Shaping a nanobody against a DUF6429 protein

The target is a DUF6429 domain-containing protein from Bacillota, or possibly one domain of it: MRNPNQAVEELTLILMYLTRYNETLIPGYPDDIRSLKGYSFSAINKLANDELIYQGKHPSKSKYISFSDEGIQRAQELLNEYNIADWKNGE

The starting binder is a nanobody of 124 residues: QVQLVESGGGLVQAGGSLRLSCAASRRDPFIVATAWFRQAPGKEREFVAKISRKGDITTYGDSVKGRFTISRDNAEYLVYLQMDSLKPEDTAVYYCAAKVLLEDDDVRRFTDYWGQGTQVTVSS

Co-folded model of the target and the binder:
């Protein structure tokens, strides 16, 4: 059973993942996956300390985070565990 | 400033194997990923593989998936590309690159460090 602190951290990562957007930094390289900040600093800092997201050198100045590859994988696992559907491409 | 040096290229027959190495001139704590790209004459640069900073997560381009393996030495300064079942279509100059977080005002942009490249030639 998750305690409330764990739930806040997990739900914050889920929220950032569900509101993610792509940024092309270099043609041919996989897009950077980003999300805007808008969550508690303690949750964001914990997720960054766990290297699930990146904030840069001066976190208080940035408006967004970037997902690490590990963070994307973890978010996908959490969607499954919480029985939450991801967005659907209308392929 | 970090310099990347590729090695291990050469001439190999189709079906053969090569192992490329990428050495960084120094540790940089803001490198968040290392990747291999390749470029054949007259073609656009193609993404080959990337490995996360910790080495747990790898991503491959469709043309090399199942044949190439990217890995990292636990010493943190070396990244390898094991190329198996090589085909003439794999002939290219292979480049190592690193993604680096910039200053916080530029966190929306990443700067790649690039090596000079190493030639791989696969004969039929």
């Amino acid at each position: 059973m998750r305690n409330p602190n764990q739930a806040v951290e997990e739900l914050t990562l889920i929220l950032m993942y569900l509101t993610r957007y792509n940024e092309t930094l270099i043609p041919g390289y996989p897009d950077d996956i980003r999300s805007l900040k808008g969550y508690s600093f303690s949750a964001i800092n914990k997720l960054a300390n766990d290297e699930l997201i990146y904030q840069g050198k001066h976190p208080s100045k940035s408006k967004y985070i970037s997902f690490s590859d590990e963070g994307i994988q973890r978010a996908q696992e959490l969607l499954n565990e919480y029985n939450i559907a991801d967005w659907k491409n209308g392929e | 400033q970090v310099q990347l040096v590729e090695s291990g290229g050469g001439l190999v027959q189709a079906g053969g194997s090569l192992r490329l190495s990428c050495a960084a001139s120094r540790r940089d704590p803001f490198i968040v990923a290392t990747a291999w790209f390749r470029q054949a004459p007259g073609k656009e640069r193609e993404f080959v593989a990337k490995i996360s900073r910790k080495g747990d997560i790898t991503t491959y381009g469709d043309s090399v998936k199942g044949r190439f393996t990217i890995s990292r030495d636990n010493a943190e300064y070396l990244v390898y590309l094991q190329m198996d079942s090589l085909k003439p279509e794999d002939t290219a100059v292979y480049y190592c690159a690193a993604k680096v977080l910039l200053e916080d005002d530029d966190v929306r942009r990443f700067t790649d460090y690039w090596g000079q490249g190493t030639q791989v030639t696969v004969s039929s």

The site is built from target strands carrying D32, Y64 and S66, loops around L25 to P30 and E51 to S62, and helical residues D69, E70 and Q73. Numbering runs sequentially along each chain, with no antibody scheme. All structures and outcomes here come from computation, and none has been measured at the bench. Each design is compared with the baseline, the best one so far. That is initially the starting nanobody, which the prediction cannot place on the target with confidence.

The first design makes the change E103→R in the binder's CDR3, reversing the charge of a residue with no known partner. It is predicted to bind more weakly. The complex remains uncertain, so there are no contacts to explain why, and E103 stays.

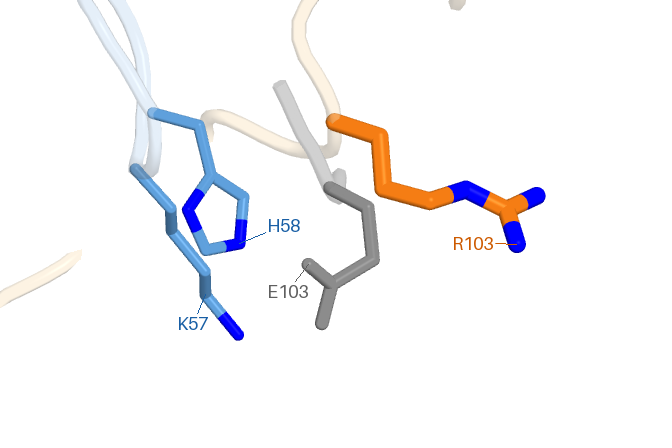
The binder's E103→R near target K57 and H58, with the old side chain gray, the new one orange and target residues blue. Here and below, any dashes link polar atoms that lie close in one sampled model; a bond that most other predictions lack is treated as absent in the text.

Next door, D104→F replaces another CDR3 acid, also without established contacts, with an aromatic ring. This is expected to hurt. Phenylalanine can be valuable when it has a surface to lie against, but no dependable binding mode emerges to show one.

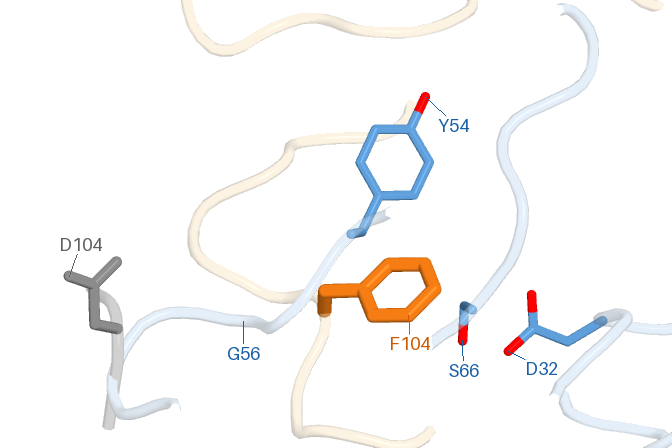
D104→F near target D32, Y54, G56 and S66, with the old binder laid onto the new pose.

In CDR2, S52→N exchanges a small hydroxyl, whose partners are unknown, for a longer amide. The prediction is weaker binding. Both residues can form hydrogen bonds, and with neither nanobody reliably docked, the difference goes unexplained.

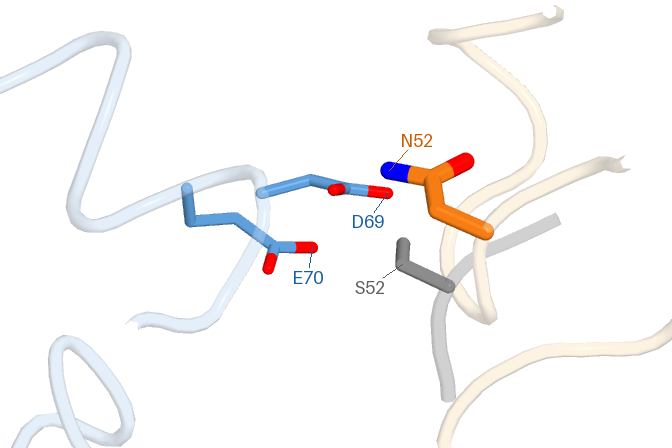
S52→N with target D69 and E70.

F30→V turns a CDR1 ring, as yet unplaced against the target, into a small branched side chain. The design is predicted to bind more weakly, and its position is still unresolved. Losing nonpolar surface could matter either to the interface or to the loop itself.

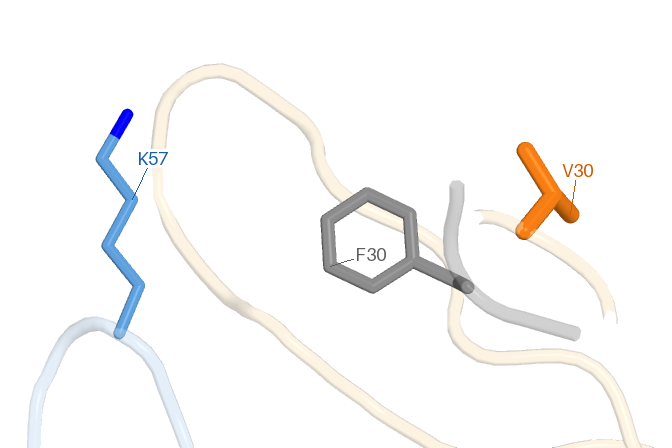
F30→V beside target K57.

D104→Y returns to the unplaced CDR3 aspartate, this time with a ring that bears a hydroxyl. It is expected to hurt, though that call is less certain. Again the model settles on no arrangement, and neither aromatic residue displaces D104 from the baseline.

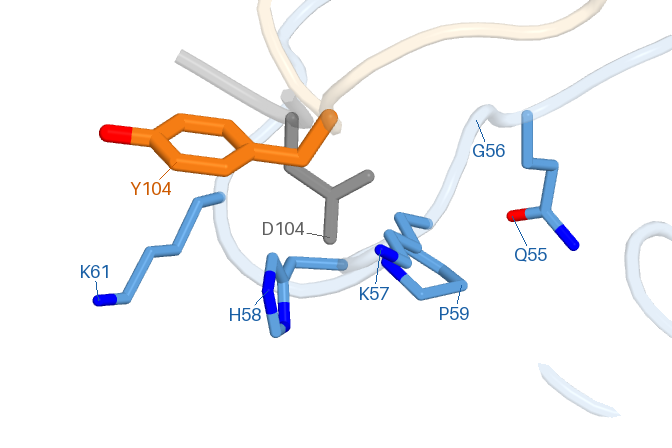
D104→Y beside the target stretch from Q55 to K61.

Further along CDR3, R109→L trades a long, charged side chain with no assigned contact for a compact hydrophobic one. This design is predicted to bind more tightly. The nanobody now takes up a credible position, with L109 resting against target Y64. Leucine suits a tyrosine ring and, unlike arginine, costs little to remove from water, so it plausibly gives the loop an anchor. The change is carried forward, and the new baseline has contacts we can read.

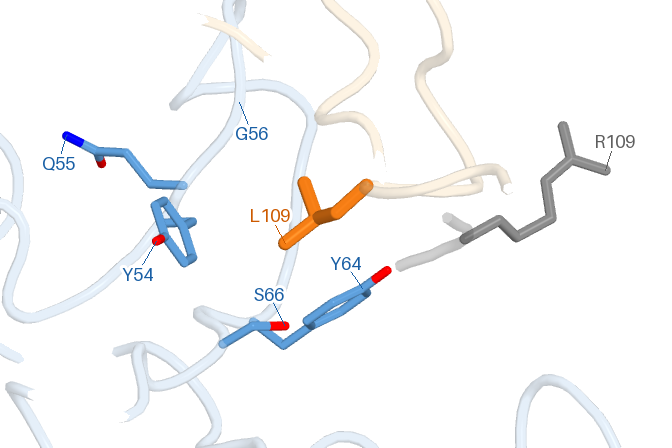
R109→L near target Y54, Q55 and Y64, with the old binder laid onto the new pose.

In that baseline, the binder's E103 lies against target K57, and E103→L swaps its carboxylate for a nonpolar tip. Binding is predicted to weaken, and the docking becomes uncertain again. Since arginine also fared poorly here, an acid may be the more suitable neighbor for that lysine, although the glutamate shows no salt bridge to it.

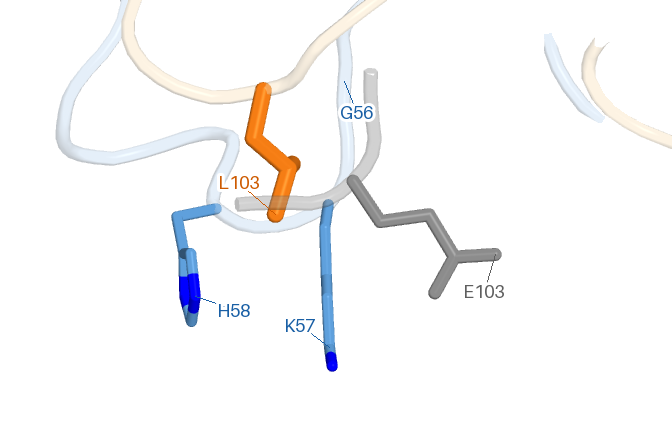
E103→L near target G56, K57 and H58, with the variant laid onto the earlier pose.

L109→T puts a shorter, partly polar residue where the binder's leucine meets target Y64. The design is predicted to bind much more weakly, and it no longer has a well-defined place on the target. Threonine probably offers too little reach and hydrocarbon surface to cover the ring.

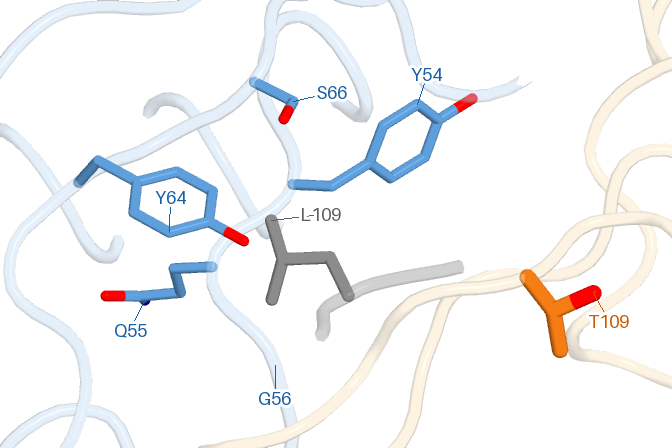
L109→T near target Y54, Q55 and Y64, with the variant laid onto the earlier pose.

The binder's adjacent R108 only grazes target Y64, and R108→P replaces it with proline. This is expected to hurt, and the model loses confidence in the complex. So light a contact hardly accounts for that. Proline restricts the backbone and removes an amide hydrogen, which may disturb how the loop presents L109.

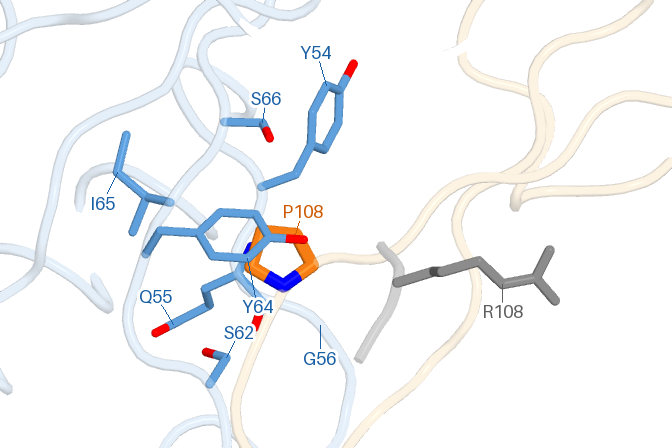
R108→P near target S62, Y64 and S66, with the variant laid onto the earlier pose.

The next design combines A35→W in CDR1, K50→N in CDR2 and L109→V in CDR3. In the baseline, A35 sits against target Y29, K50 forms a salt bridge with target D69, and L109 covers target Y64. Predicted binding falls sharply, leaving no trustworthy arrangement to inspect. Tryptophan could crowd Y29, asparagine cannot supply the charge for D69, and valine shortens the anchor, but their shares cannot be separated.

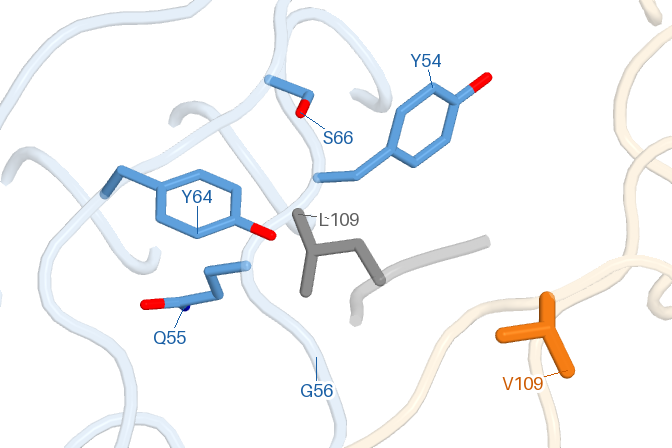
L109→V near target Y54, Q55 and Y64, with the variant laid onto the earlier pose.

In CDR1, the binder's V32 leans on target Y54, and V32→D introduces a charge of similar size. Weaker binding is predicted, with no secure docking. A carboxylate is probably a poor substitute for methyl groups against an aromatic ring, because it gives up water for little in return.

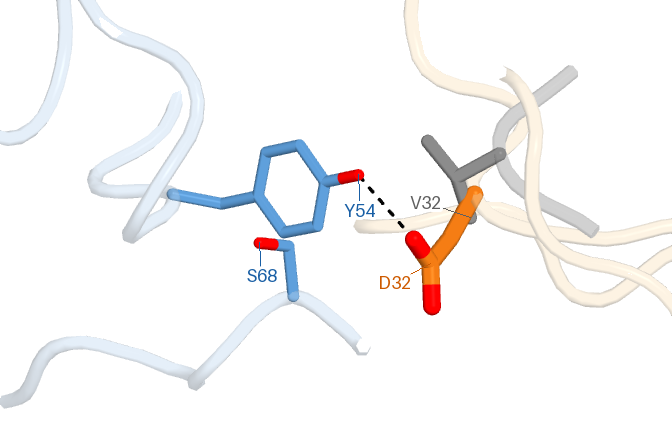
V32→D with target Y54 and S68.

Three CDR3 changes then come together: D106→E, V107→D and D112→F. Beforehand, D106 contacts target K61 and forms a salt bridge with it, V107 has a backbone hydrogen bond to target Y64, and D112 rests on target I26. The design is predicted to bind much more tightly, and all three changes enter the baseline.

F112 now spreads across target L25, I26 and Y29. D107 keeps the backbone bond, while E106 has no stable partner. Elsewhere, the binder's F47 picks up target G28 and its K50 picks up target P30, while its S52 stops packing against target D69 and its D56 comes near the like-charged target E70. Replacing an acid with a ring on a hydrophobic patch is the most appealing explanation, but no design tests that change alone.

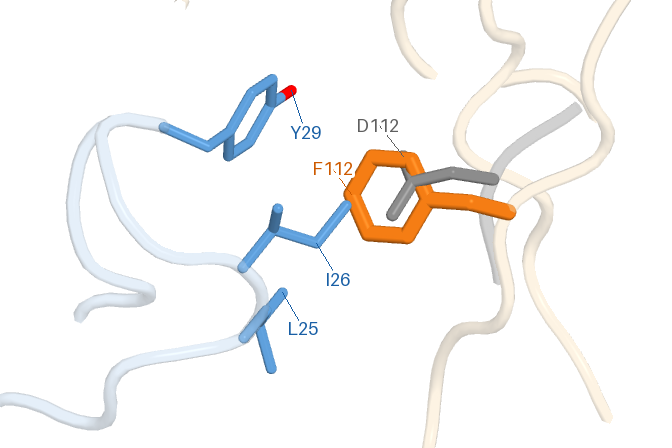
D112→F with target L25, I26 and Y29.

From this baseline comes a design with V32→H, E103→D and D104→Y. The binder's V32 touches target Y54, its E103 lies along target K57, and its D104 just brushes target K61. Together the changes are expected to hurt badly. Yet H32 packs and hydrogen bonds with Y54, and D103 adds a salt bridge to K57, while Y104 holds no contact. The binder's K54, L101 and L109 gain contacts with target E70, K57 and S66, respectively, but its F110 comes away from target D32 and S66. The new polar bonds may not repay that rearrangement, and no single change can be blamed.

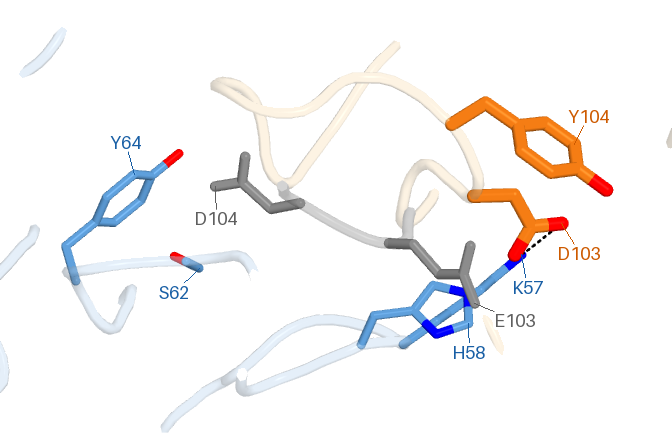
E103→D and D104→Y near target K57, H58, S62 and Y64.

Another design joins S52→Y in CDR2 with L102→Y and E103→P in CDR3. The serine hydrogen bonds to target E70, the leucine skims target G56 and K57, and the glutamate packs against K57. It is predicted to bind more weakly. Y52 reaches target S68, D69 and E70, with hydrogen bonds to S68 and the backbone of target E51. P103 still touches K57, but Y102 finds no lasting partner, and the binder's F30 leaves K57. Even easing the close approach of binder D56 to E70 does not rescue the design, perhaps because the larger and stiffer residues shift the loops.

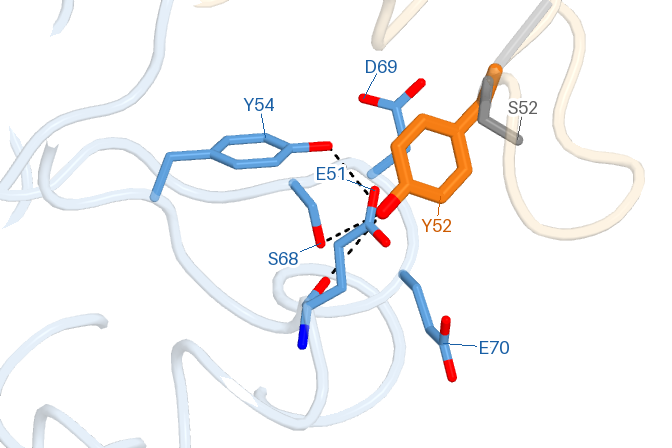
S52→Y with target E51, S68, D69 and E70.

D56→Y, alone in CDR2, removes the binder acid that sits near target E70. Predicted binding is essentially unchanged. The like-charge pairing goes away, but the tyrosine makes no consistent contact in its place. Repulsion at an exposed edge may be screened well enough by water to cost little. The baseline keeps D56.

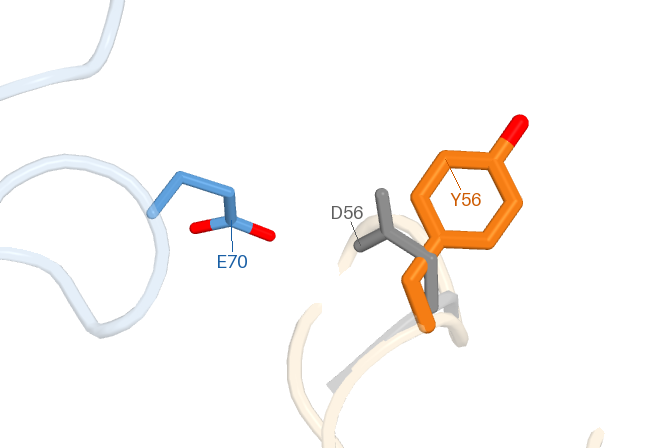
D56→Y beside target E70.

V32→W greatly enlarges the CDR1 side chain resting on target Y54. The result is a large predicted loss of binding. Tryptophan keeps the Y54 contact and reaches target E51 too, but the binder's T59 separates from target P30. The bulk may prop the nanobody away from another part of the site, so touching more locally need not mean fitting better.

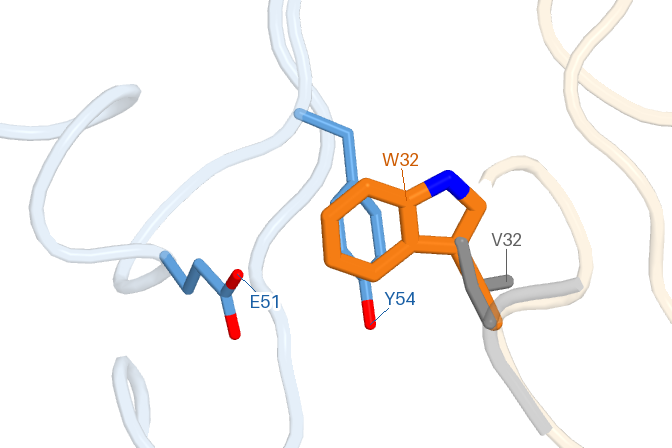
V32→W with target E51 and Y54.

F30→Y and V32→I in CDR1 are combined with F112→M in CDR3, each a fairly conservative change. In the baseline, these residues lie against target K57, target Y54 and the target's L25, I26 and Y29 patch, respectively. The combination is expected to hurt. I32 stays on Y54, but Y30 scarcely reaches K57, and M112 retains only I26. That fits the idea that a broad ring covers the patch better than a flexible chain, though the CDR1 changes may contribute.

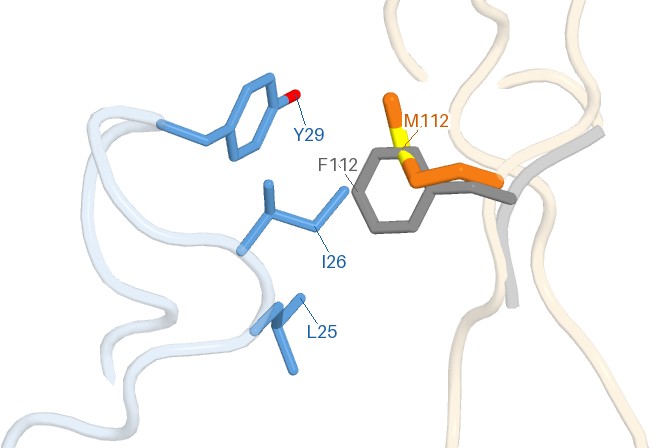
F112→M with target L25, I26 and Y29.

L109→A cuts back a binder side chain that, in this baseline, packs against target Q55 and Y64, with a backbone hydrogen bond to Y64 as well. The design is predicted to bind far more weakly. Alanine holds no steady contact, and the backbone bond from binder D107 to Y64 also disappears. The binder's F110 gains target L25, evidently too little to compensate. Since alanine could make the same backbone bond as leucine, the leucine side chain probably holds this stretch of CDR3 in register.

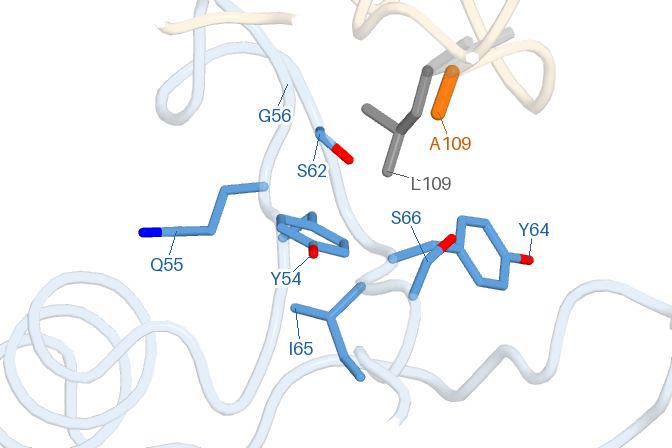
L109→A near target Y54, Q55, Y64 and S66.

The best design overall carries R109→L, D106→E, V107→D and D112→F. It is predicted to bind much more tightly than the starting nanobody, with moderate confidence in the modelled interface. Its sequence is: QVQLVESGGGLVQAGGSLRLSCAASRRDPFIVATAWFRQAPGKEREFVAKISRKGDITTYGDSVKGRFTISRDNAEYLVYLQMDSLKPEDTAVYYCAAKVLLEDDEDRLFTFYWGQGTQVTVSS

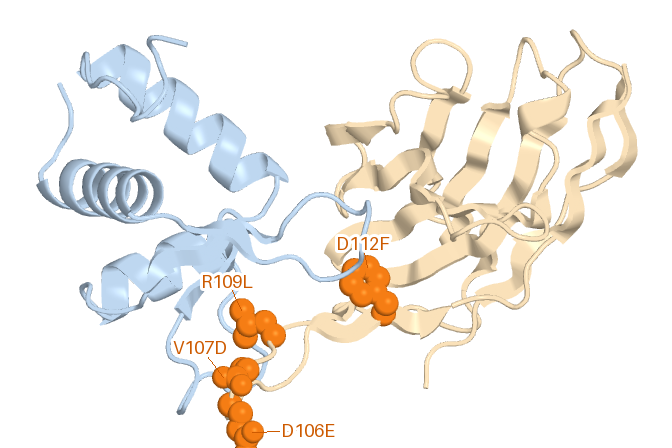
The whole final complex, with the target pale blue, the binder pale orange and the side chains that differ from the start as orange spheres.

For this target, the predictions favor hydrophobic side chains of the right size at two CDR3 anchors. The best supported is leucine at binder position 109, against target Q55 and Y64, where arginine, threonine and alanine all fare worse. Backbone hydrogen bonds from binder positions 107 and 109 to Y64 accompany it. The other is phenylalanine at binder position 112, over target L25, I26 and Y29, though its evidence comes from combined changes. The binder's A35, F37, F47 and W114 extend the packing along that target loop, and its F110 meets target D32, Y54 and S66.

Around these anchors, the predictions favor a compact nonpolar residue at binder position 32 against target Y54, and keeping the binder's F30 and E103 beside target K57. The model also pairs binder K50, R53 and K99 with target D69, E51 and D32, respectively, and binder S52 with target E70, although the salt bridges are not tested individually. The things to avoid are shrinking L109, placing proline just before it, putting an acid or a tryptophan at binder position 32, and adding aromatic rings that have no surface to rest on. Extra polar bonds are not expected to help if they come at the price of the existing fit.